User: What surface of the target, an archaeal ArsR family transcriptional regulator, does this nanobody cover?
Target: MSIEIDDDIIRKISELFLHSDAIKLLIALYGKEMALVSVAEEIAGKYAISILVKLKLARLYKVNRTIVIALTDKGRNISRAVWEIYSMWKGVKHATQAT
Starting nanobody: QVQLQESGGGLVQAGGSLTLSCAVSGLTSTILGMGWFRQAPGKEREFVAAIGRYVDVTYYTDSVKGRFTISRDNAKNTVFLQMNSLKPEDTAVYYCAAREKLDPERVTDESAYDYWGQGTQVTVSS

Folding the sequences together gives this model.
């Protein structure tokens, strides 16, 4: 089995990683069902929100009079991957470290 | 209740330009996204462009990309579609639509749009 690397997918990956605010927001949203848009904006700014929506990683909707942000299924999967990359660089280790 | 009113349609020669406007009235605070659809004679209505209201996220169908620009003026509750380099194939009735949820996975799905305008005719002569 061989893997053909799709250049369009590579461009989307590159677009996401050009925006550190968007990466920060993905990590902040990882594991949450939803968050207030006002909180997301405070963490990473409005532009980061627009990037996640543009890349189909997040959706916005109203709950009563408040706007919330929630990850799409793709957004959850990518946020987990990004969180794992972050953790490797931070060096987050616990009792399970073997080597 | 939300009402949408399009304007700016008309007759234009190929290569020309037009700007469509969509005025939004009523409970405008419920709207998180706006879009334009078009229906050519004998064809199904198709997605053209969309814009988020809270955030500046834009989408375009491939056939208009680079030629059309969607924009908004939230202070005036108005959305615009700037159409440049018009072709006879762009001839259609153009509809403004609004949605209460900004779901990027359903941007081209007519059923995701809760409110519709009456449409404005754009005719591009060769």
């Amino acid at each position: 089995m061989s893997i053909e690397i799709d250049d369009d997918i590579i461009r989307k990956i590159s677009e996401l990683f050009l925006h550190s605010d968007a990466i920060k927001l993905l990590i902040a949203l990882y594991g949450k069902e939803m968050a207030l848009v006002s909180v997301a904006e405070e963490i990473a700014g409005k532009y980061a929100i627009s990037i996640l929506v543009k890349l189909k990683l997040a959706r916005l909707y109203k709950v009563n009079r408040t706007i919330v942000i929630a990850l799409t299924d793709k957004g959850r999967n990518i946020s987990r991957a990004v969180w794992e990359i972050y953790s490797m660089w931070k060096g987050v280790k616990h009792a399970t470290q073997a080597t | 209740q939300v009402q949408l009113q399009e304007s700016g349609g008309g007759l234009v020669q190929a290569g020309g330009s037009l700007t469509l406007s969509c005025a939004v009235s009523g409970l405008t605070s419920t709207i998180l996204g706006m879009g334009w659809f078009r229906q050519a004679p004998g064809k199904e209505r198709e997605f053209v462009a969309a814009i988020g209201r809270y955030v500046d996220v834009t989408y375009y169908t491939d056939s208009v990309k680079g030629r059309f620009t969607i924009s908004r003026d939230n202070a005036k509750n108005t959305v615009f579609l700037q159409m440049n380099s018009l072709k006879p194939e762009d001839t259609a009735v153009y509809y403004c639509a609004a949605r209460e949820k900004l779901d990027p996975e359903r941007v081209t799905d007519e059923s995701a749009y809760d409110y519709w305008g009456q449409g404005t005719q754009v005719t591009v002569s060769s």

Reply: It covers a helical stretch, including target V37, E41, K46, I49, S50, V53 and K54, and the neighboring strands, including R59, L60, Y61, K62 and I67. The surface mixes hydrophobic side chains with many positive charges. Numbering is sequential along each chain, not an antibody scheme. Every structure and every effect on binding here is computed, not measured.

User: The first design has three binder substitutions: V to Y at position 55, K to M at 101 and P to A at 104. Does it bind more tightly than the start?

Reply: Yes, tighter binding is predicted, and it becomes the parent for the next design. In CDR2, binder Y55 keeps valine's contacts with target K46, I49 and L60, gives up S50, and reaches far enough to hydrogen bond with E41. In CDR3, M101 rests against target Y61 as lysine does, but without the charge, and A104 retains only K56 of proline's partners. Binder D56 also gains a backbone hydrogen bond to target S50. This design cannot separate the three contributions.

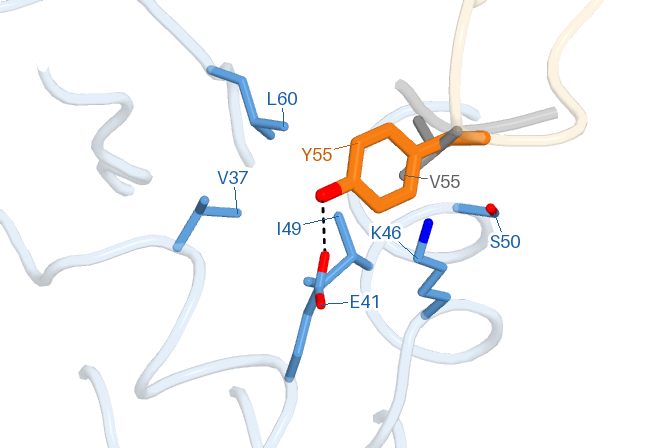
V to Y at position 55 near target E41, K46, I49 and L60, with the old side chain gray, the new one orange and target residues blue. Here and below, any dashes link polar atoms that lie close in one sampled model; the text goes by what most predictions agree on, which may be fewer bonds.

User: What about L to Y at position 32, Y to R at 54 and L to Y at 102 together? Worth it?

Reply: Probably not; binding is predicted to fall sharply, with no reliable placement on the target. In the parent, binder L32 in CDR1 touches target L60, Y61 and I67, L102 in CDR3 touches V53 and L60, and Y54 in CDR2 grazes K46. Tyrosines may crowd the leucine sites, and arginine may repel K46, but no one substitution can be blamed.

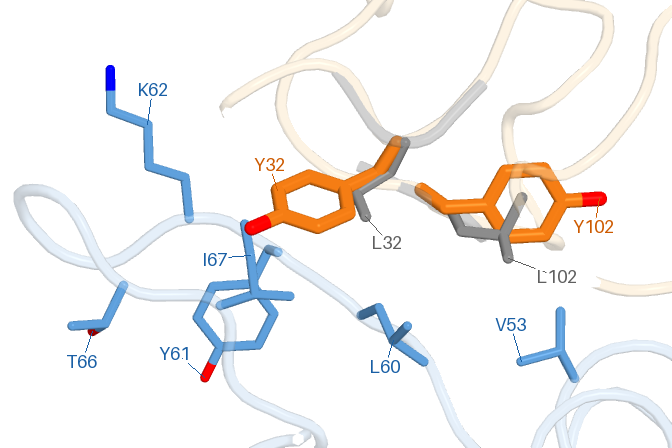
L to Y at positions 32 and 102, laid onto the parent's pose near target V53, L60, Y61 and I67.

User: Is E to D at position 105 a gain-of-affinity substitution?

Reply: Yes, predicted affinity improves, and D105 is carried forward. The CDR3 glutamate forms a salt bridge with target R59, while the shorter aspartate pairs with both R59 and K56. Its charge seems better placed between them, enough to offset binder E100 losing a backbone hydrogen bond to target K62 and M101 slipping off Y61.

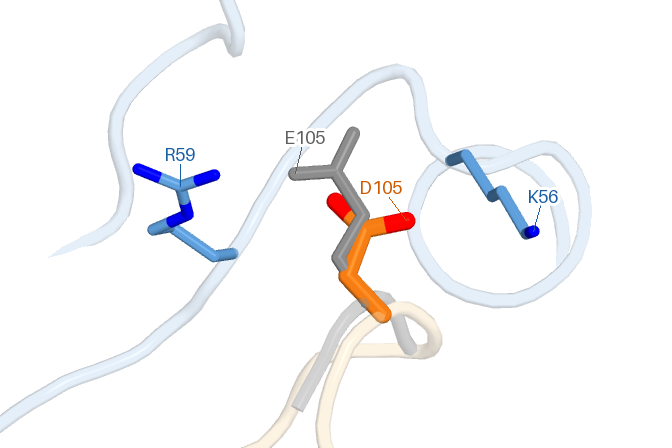
E to D at position 105 beside target K56 and R59.

User: Does T to S at position 30 improve recognition of the target?

Reply: No, modelled recognition worsens. Binder T30 in CDR1 touches target K62 and I67, whereas serine keeps only K62. Threonine's methyl group probably supplies the hydrophobic contact with I67. The salt bridge from binder D105 to target K56 also disappears.

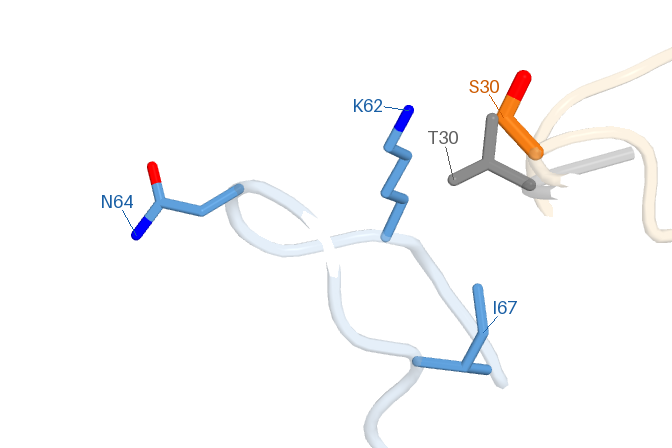
T to S at position 30 near target K62 and I67.

User: What happens to affinity with Y to F at position 59 and E to M at 100?

Reply: Predicted affinity falls steeply. Binder E100 in CDR3 forms a salt bridge with target K62, which the uncharged methionine only brushes. In CDR2, Y59 grazes target V53 and K54, and phenylalanine makes no lasting contact. The lost charge pair is the likelier cause, though the two changes are not separated.

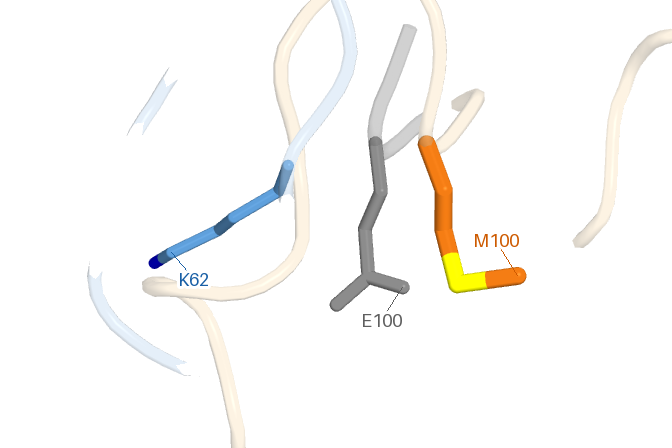
E to M at position 100 beside target K62.

User: With Y to V at position 55, does the binder hold the target more tightly than the parent does?

Reply: No; predicted binding is far weaker, and no dependable complex emerges. This undoes one substitution from the first design, so it shows that binder Y55 matters in its own right. Valine presumably cannot both cover target K46, I49 and L60 and reach E41, and it has no hydroxyl to offer.

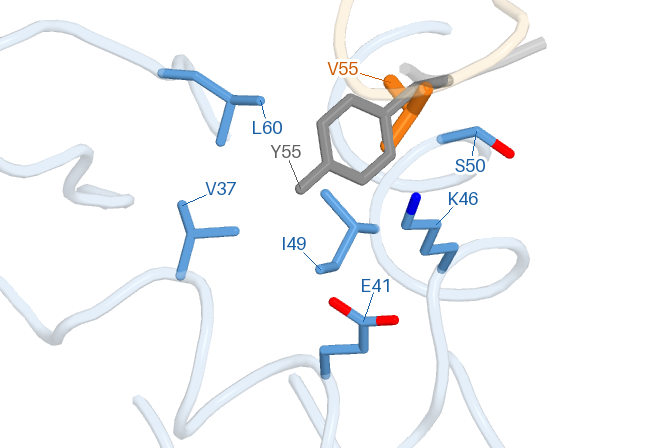
Y to V at position 55 near target E41, K46, I49 and L60.

User: I'm thinking about D to M at position 103. Worth it?

Reply: Probably not; a large loss of binding is predicted, and the binder's position becomes uncertain. Binder D103 in CDR3 lies against target R59. Although it forms no steady salt bridge in this parent, its negative charge probably suits that neighbor better than methionine does.

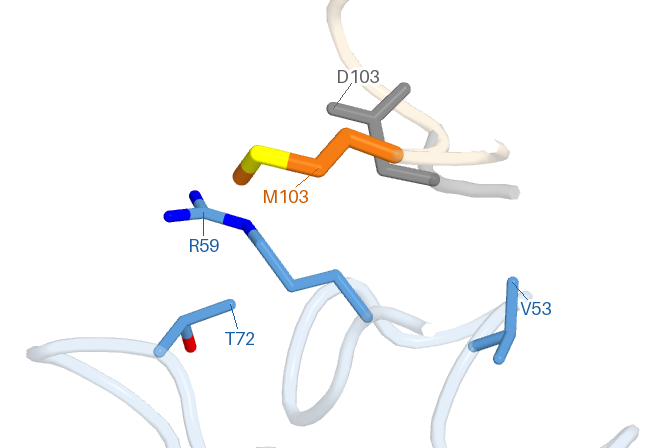
D to M at position 103, laid onto the parent's pose near target V53, R59 and T72.

User: Does D to N at position 56 count as a gain in affinity?

Reply: No, it reduces predicted affinity. Both residues make the same backbone hydrogen bond from CDR2 to target S50, so the contacts do not explain the drop. Losing a negative charge near a lysine-rich helix is one possibility.

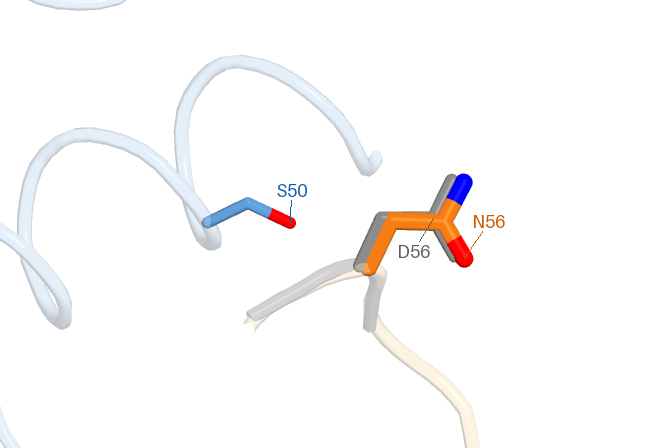
D to N at position 56 beside target S50.

User: Does Y to R at position 55 confer better recognition?

Reply: No, recognition is predicted to be much worse, with no trustworthy docking. Arginine could in principle pair with target E41, but it would also put a positive charge beside K46. Like valine, it lacks the flat ring that seems to suit target I49 and L60.

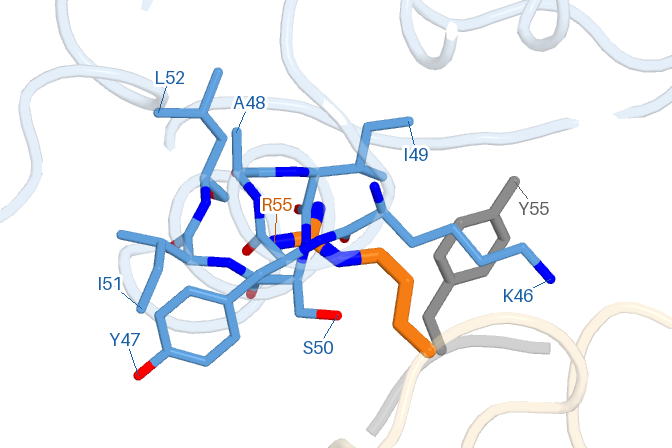
R in place of Y at position 55, laid onto the parent's pose near target K46, I49 and S50.

User: How does affinity respond when L to I is introduced at position 102?

Reply: Computed affinity drops sharply, and the complex is no longer well defined. Binder L102 nestles against target V53 and L60, and its main chain hydrogen bonds to that of L60. Isoleucine is the same size but branches next to the backbone, which may upset that fit. Shape appears to matter here as well as hydrophobicity.

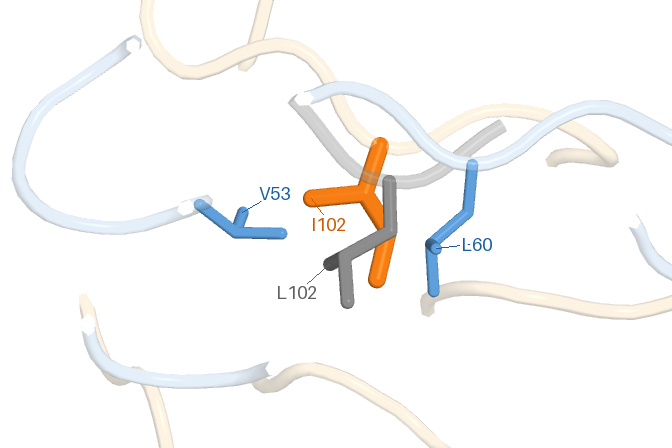
L to I at position 102 near target V53 and L60.

User: Does the design with Y to I at position 54 bind more tightly than the parent?

Reply: No; binding is expected to be far weaker, with no convincing bound arrangement. Binder Y54 only grazes target K46 in the parent, so its contacts do not account for such a loss. The ring may help shape CDR2.

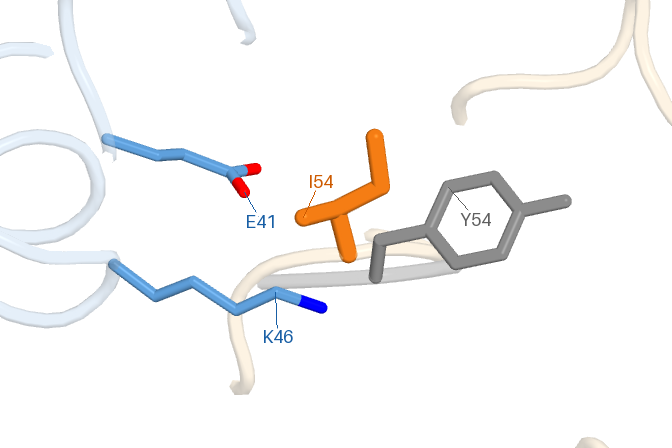
Y to I at position 54, laid onto the parent's pose near target E41 and K46.

User: Would R to I at position 99 be worthwhile?

Reply: Probably, yes. A gain in binding is predicted, and I99 joins the parent. Neither side chain at this CDR3 position makes lasting contact with the target, so the effect seems indirect. Binder M101 regains target Y61 while L32 loses it. Isoleucine may settle the loop, or removing a positive charge may help against this basic surface.

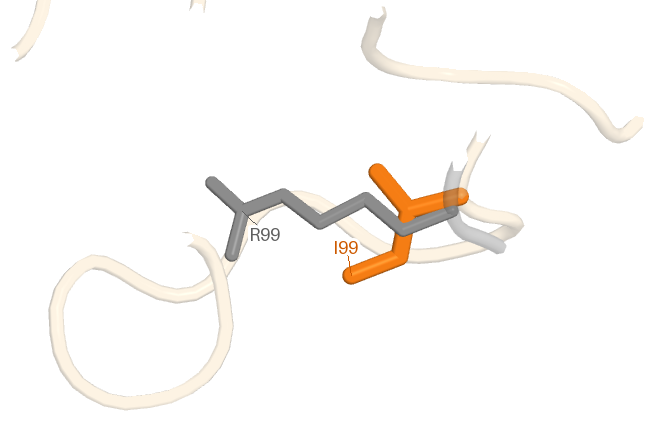
R to I at position 99, with no target residue close enough to be drawn.

User: In this new parent, is Y to V at position 55 a gain-of-affinity substitution?

Reply: No, predicted affinity is reduced, though this time a bound structure can be read. Binder V55 touches target I49 and S50 but loses tyrosine's contacts with E41, K46 and L60. Binder Y54 takes over the hydrogen bond to E41, while T30 leaves target I67 and D56 loses its bond to S50. The compensation looks only partial.

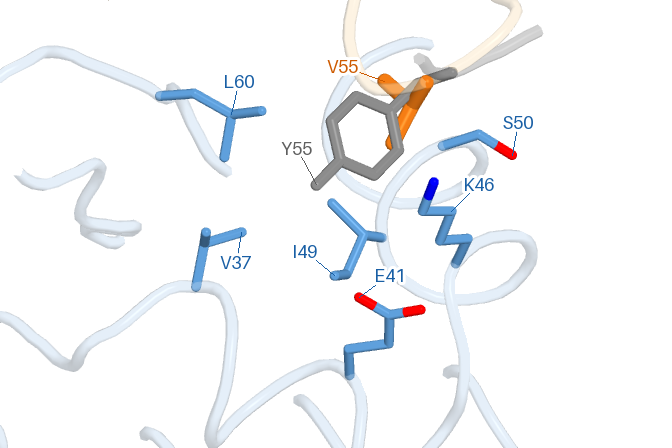
Y to V at position 55 among target E41, K46, I49, S50 and L60.

User: Do Y to N at position 54, M to L at 101 and D to V at 103 together improve recognition?

Reply: No, predicted recognition worsens greatly, and the binder finds no reliable orientation. In the parent these residues meet target K46, Y61 and R59, respectively. Replacing binder Y54 or D103 alone is already costly with other side chains, so this design says little about leucine at 101.

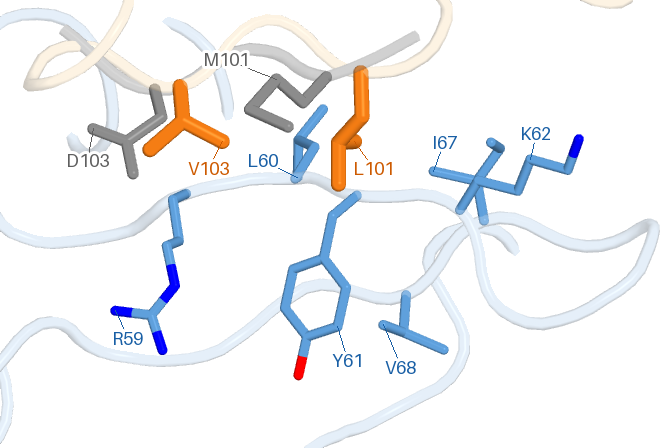
M to L at position 101 and D to V at 103, laid onto the parent's pose near target R59, L60 and Y61.

User: What does A to Y at position 104 do to affinity?

Reply: Modelled affinity falls a long way, leaving the binding mode unresolved. Binder A104 sits against target K56. Both alanine and the original proline are compact, so a large ring probably lacks room there.

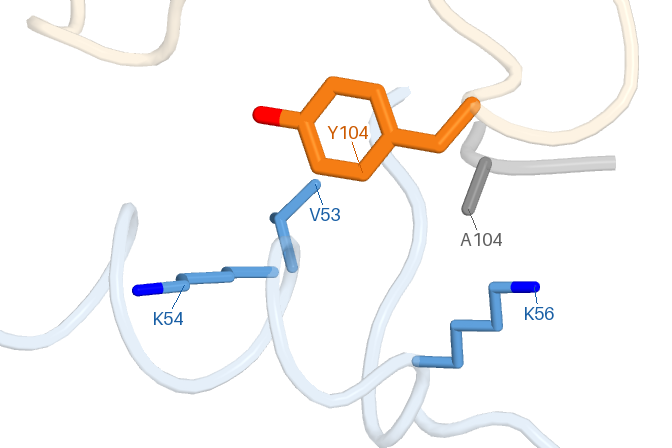
A to Y at position 104 near target V53, K54 and K56.

User: Does a design with V to Y at position 57 and Y to F at 59 bind more tightly than the parent?

Reply: Yes, it is predicted to bind more tightly, and both substitutions are kept. In CDR2, binder V57 touches target S50 and V53, while tyrosine spans V53 and K54, where a ring can lie along the lysine's hydrocarbon stem. F59 gives up a faint contact with target V53, and binder D105 draws closer to K56. Y57 is the plausible contributor, but it is not isolated. Since F59 is tolerated here, the earlier loss points more toward methionine at 100.

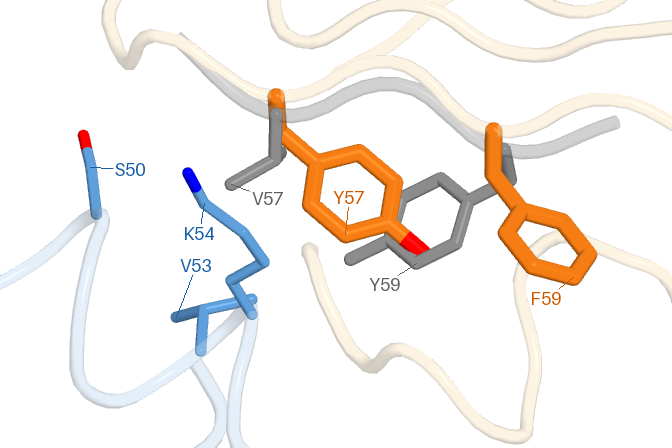
V to Y at position 57 and Y to F at 59 near target S50, V53 and K54.

User: How about T to Y at position 30, E to G at 100 and A to W at 104?

Reply: Probably not worth it; binding is predicted to drop heavily, with no credible complex. Binder T30 fits against target K62, R65 and I67, E100 pairs with K62, and A104 touches K56. Two small residues become bulky and a charge partner vanishes, and any of these could be responsible.

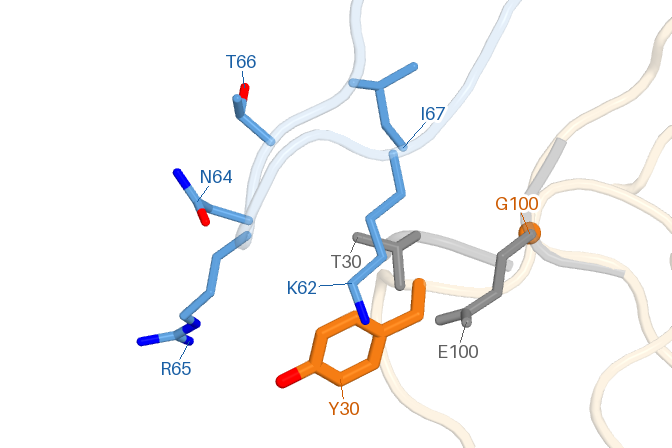
T to Y at position 30 and E to G at 100, laid onto the parent's pose near target K62, R65 and I67.

User: With Y57 and F59 present, does Y to V at position 55 raise affinity?

Reply: No, it lowers predicted affinity greatly. Valine touches target I49, S50 and L60 but misses E41 and K46. Again binder Y54 picks up E41, and again T30 and D56 lose their holds on target I67 and S50. The neighboring tyrosines apparently cannot stand in for Y55.

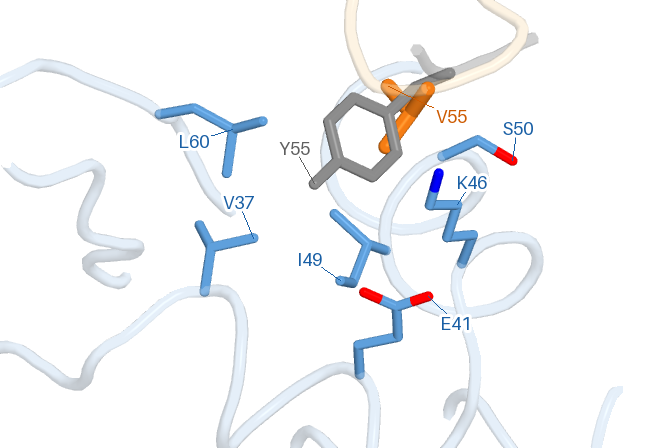
Y to V at position 55 beside target E41, K46, I49, S50 and L60.

User: Does M to R at position 101 confer improved recognition?

Reply: No, computed recognition is far worse, and the placement becomes unreliable. Binder M101 lies against target Y61. Arginine would bring positive charge close to target K62 and R65. The starting design docks with lysine here, so charge may be only part of the reason.

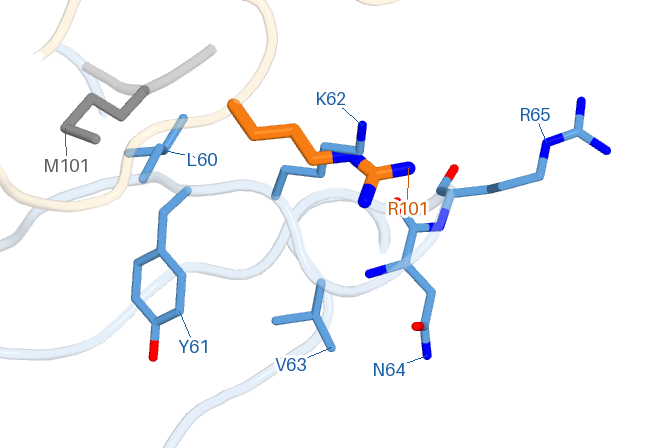
M to R at position 101, laid onto the parent's pose near target Y61, K62 and R65.

User: Which design is best overall, and what does this target want?

Reply: The best carries Y55, Y57, F59, I99, M101, A104 and D105. It is predicted to bind far better than the start, with a confidently modelled interface.
Final nanobody: QVQLQESGGGLVQAGGSLTLSCAVSGLTSTILGMGWFRQAPGKEREFVAAIGRYYDYTFYTDSVKGRFTISRDNAKNTVFLQMNSLKPEDTAVYYCAAIEMLDADRVTDESAYDYWGQGTQVTVSS

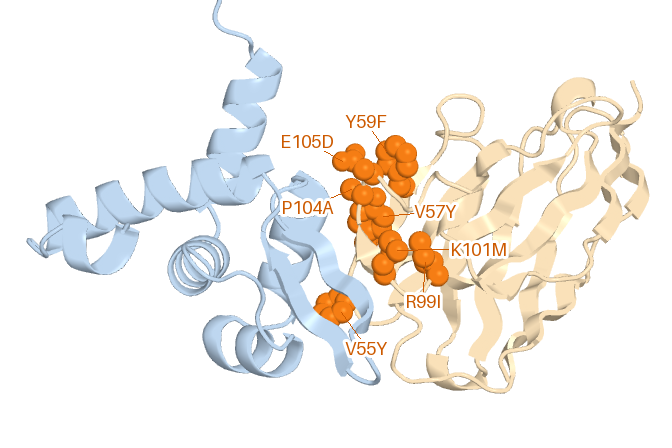
The whole final complex, with the target pale blue, the binder pale orange and side chains that differ from the start as orange spheres.

Reply: The predictions favor tyrosine at binder position 55, covering target K46, I49 and L60 and hydrogen bonding to E41. They also favor L102 against target V53, with its backbone bonded to L60, and T30 against K62 and I67. Binder L32, Y57 and M101 add hydrophobic contact, though their individual value is less certain.

Acidic residues suit the basic parts of the surface: binder E100 by target K62, D103 by R59, D105 by K56, and D56 near the helix. Y54 and I99 are favored despite little or no direct contact.

The predictions argue against arginine at binder positions 55 and 101, removing those negative charges, a large ring at 104, and even small changes such as serine at 30 or isoleucine at 102.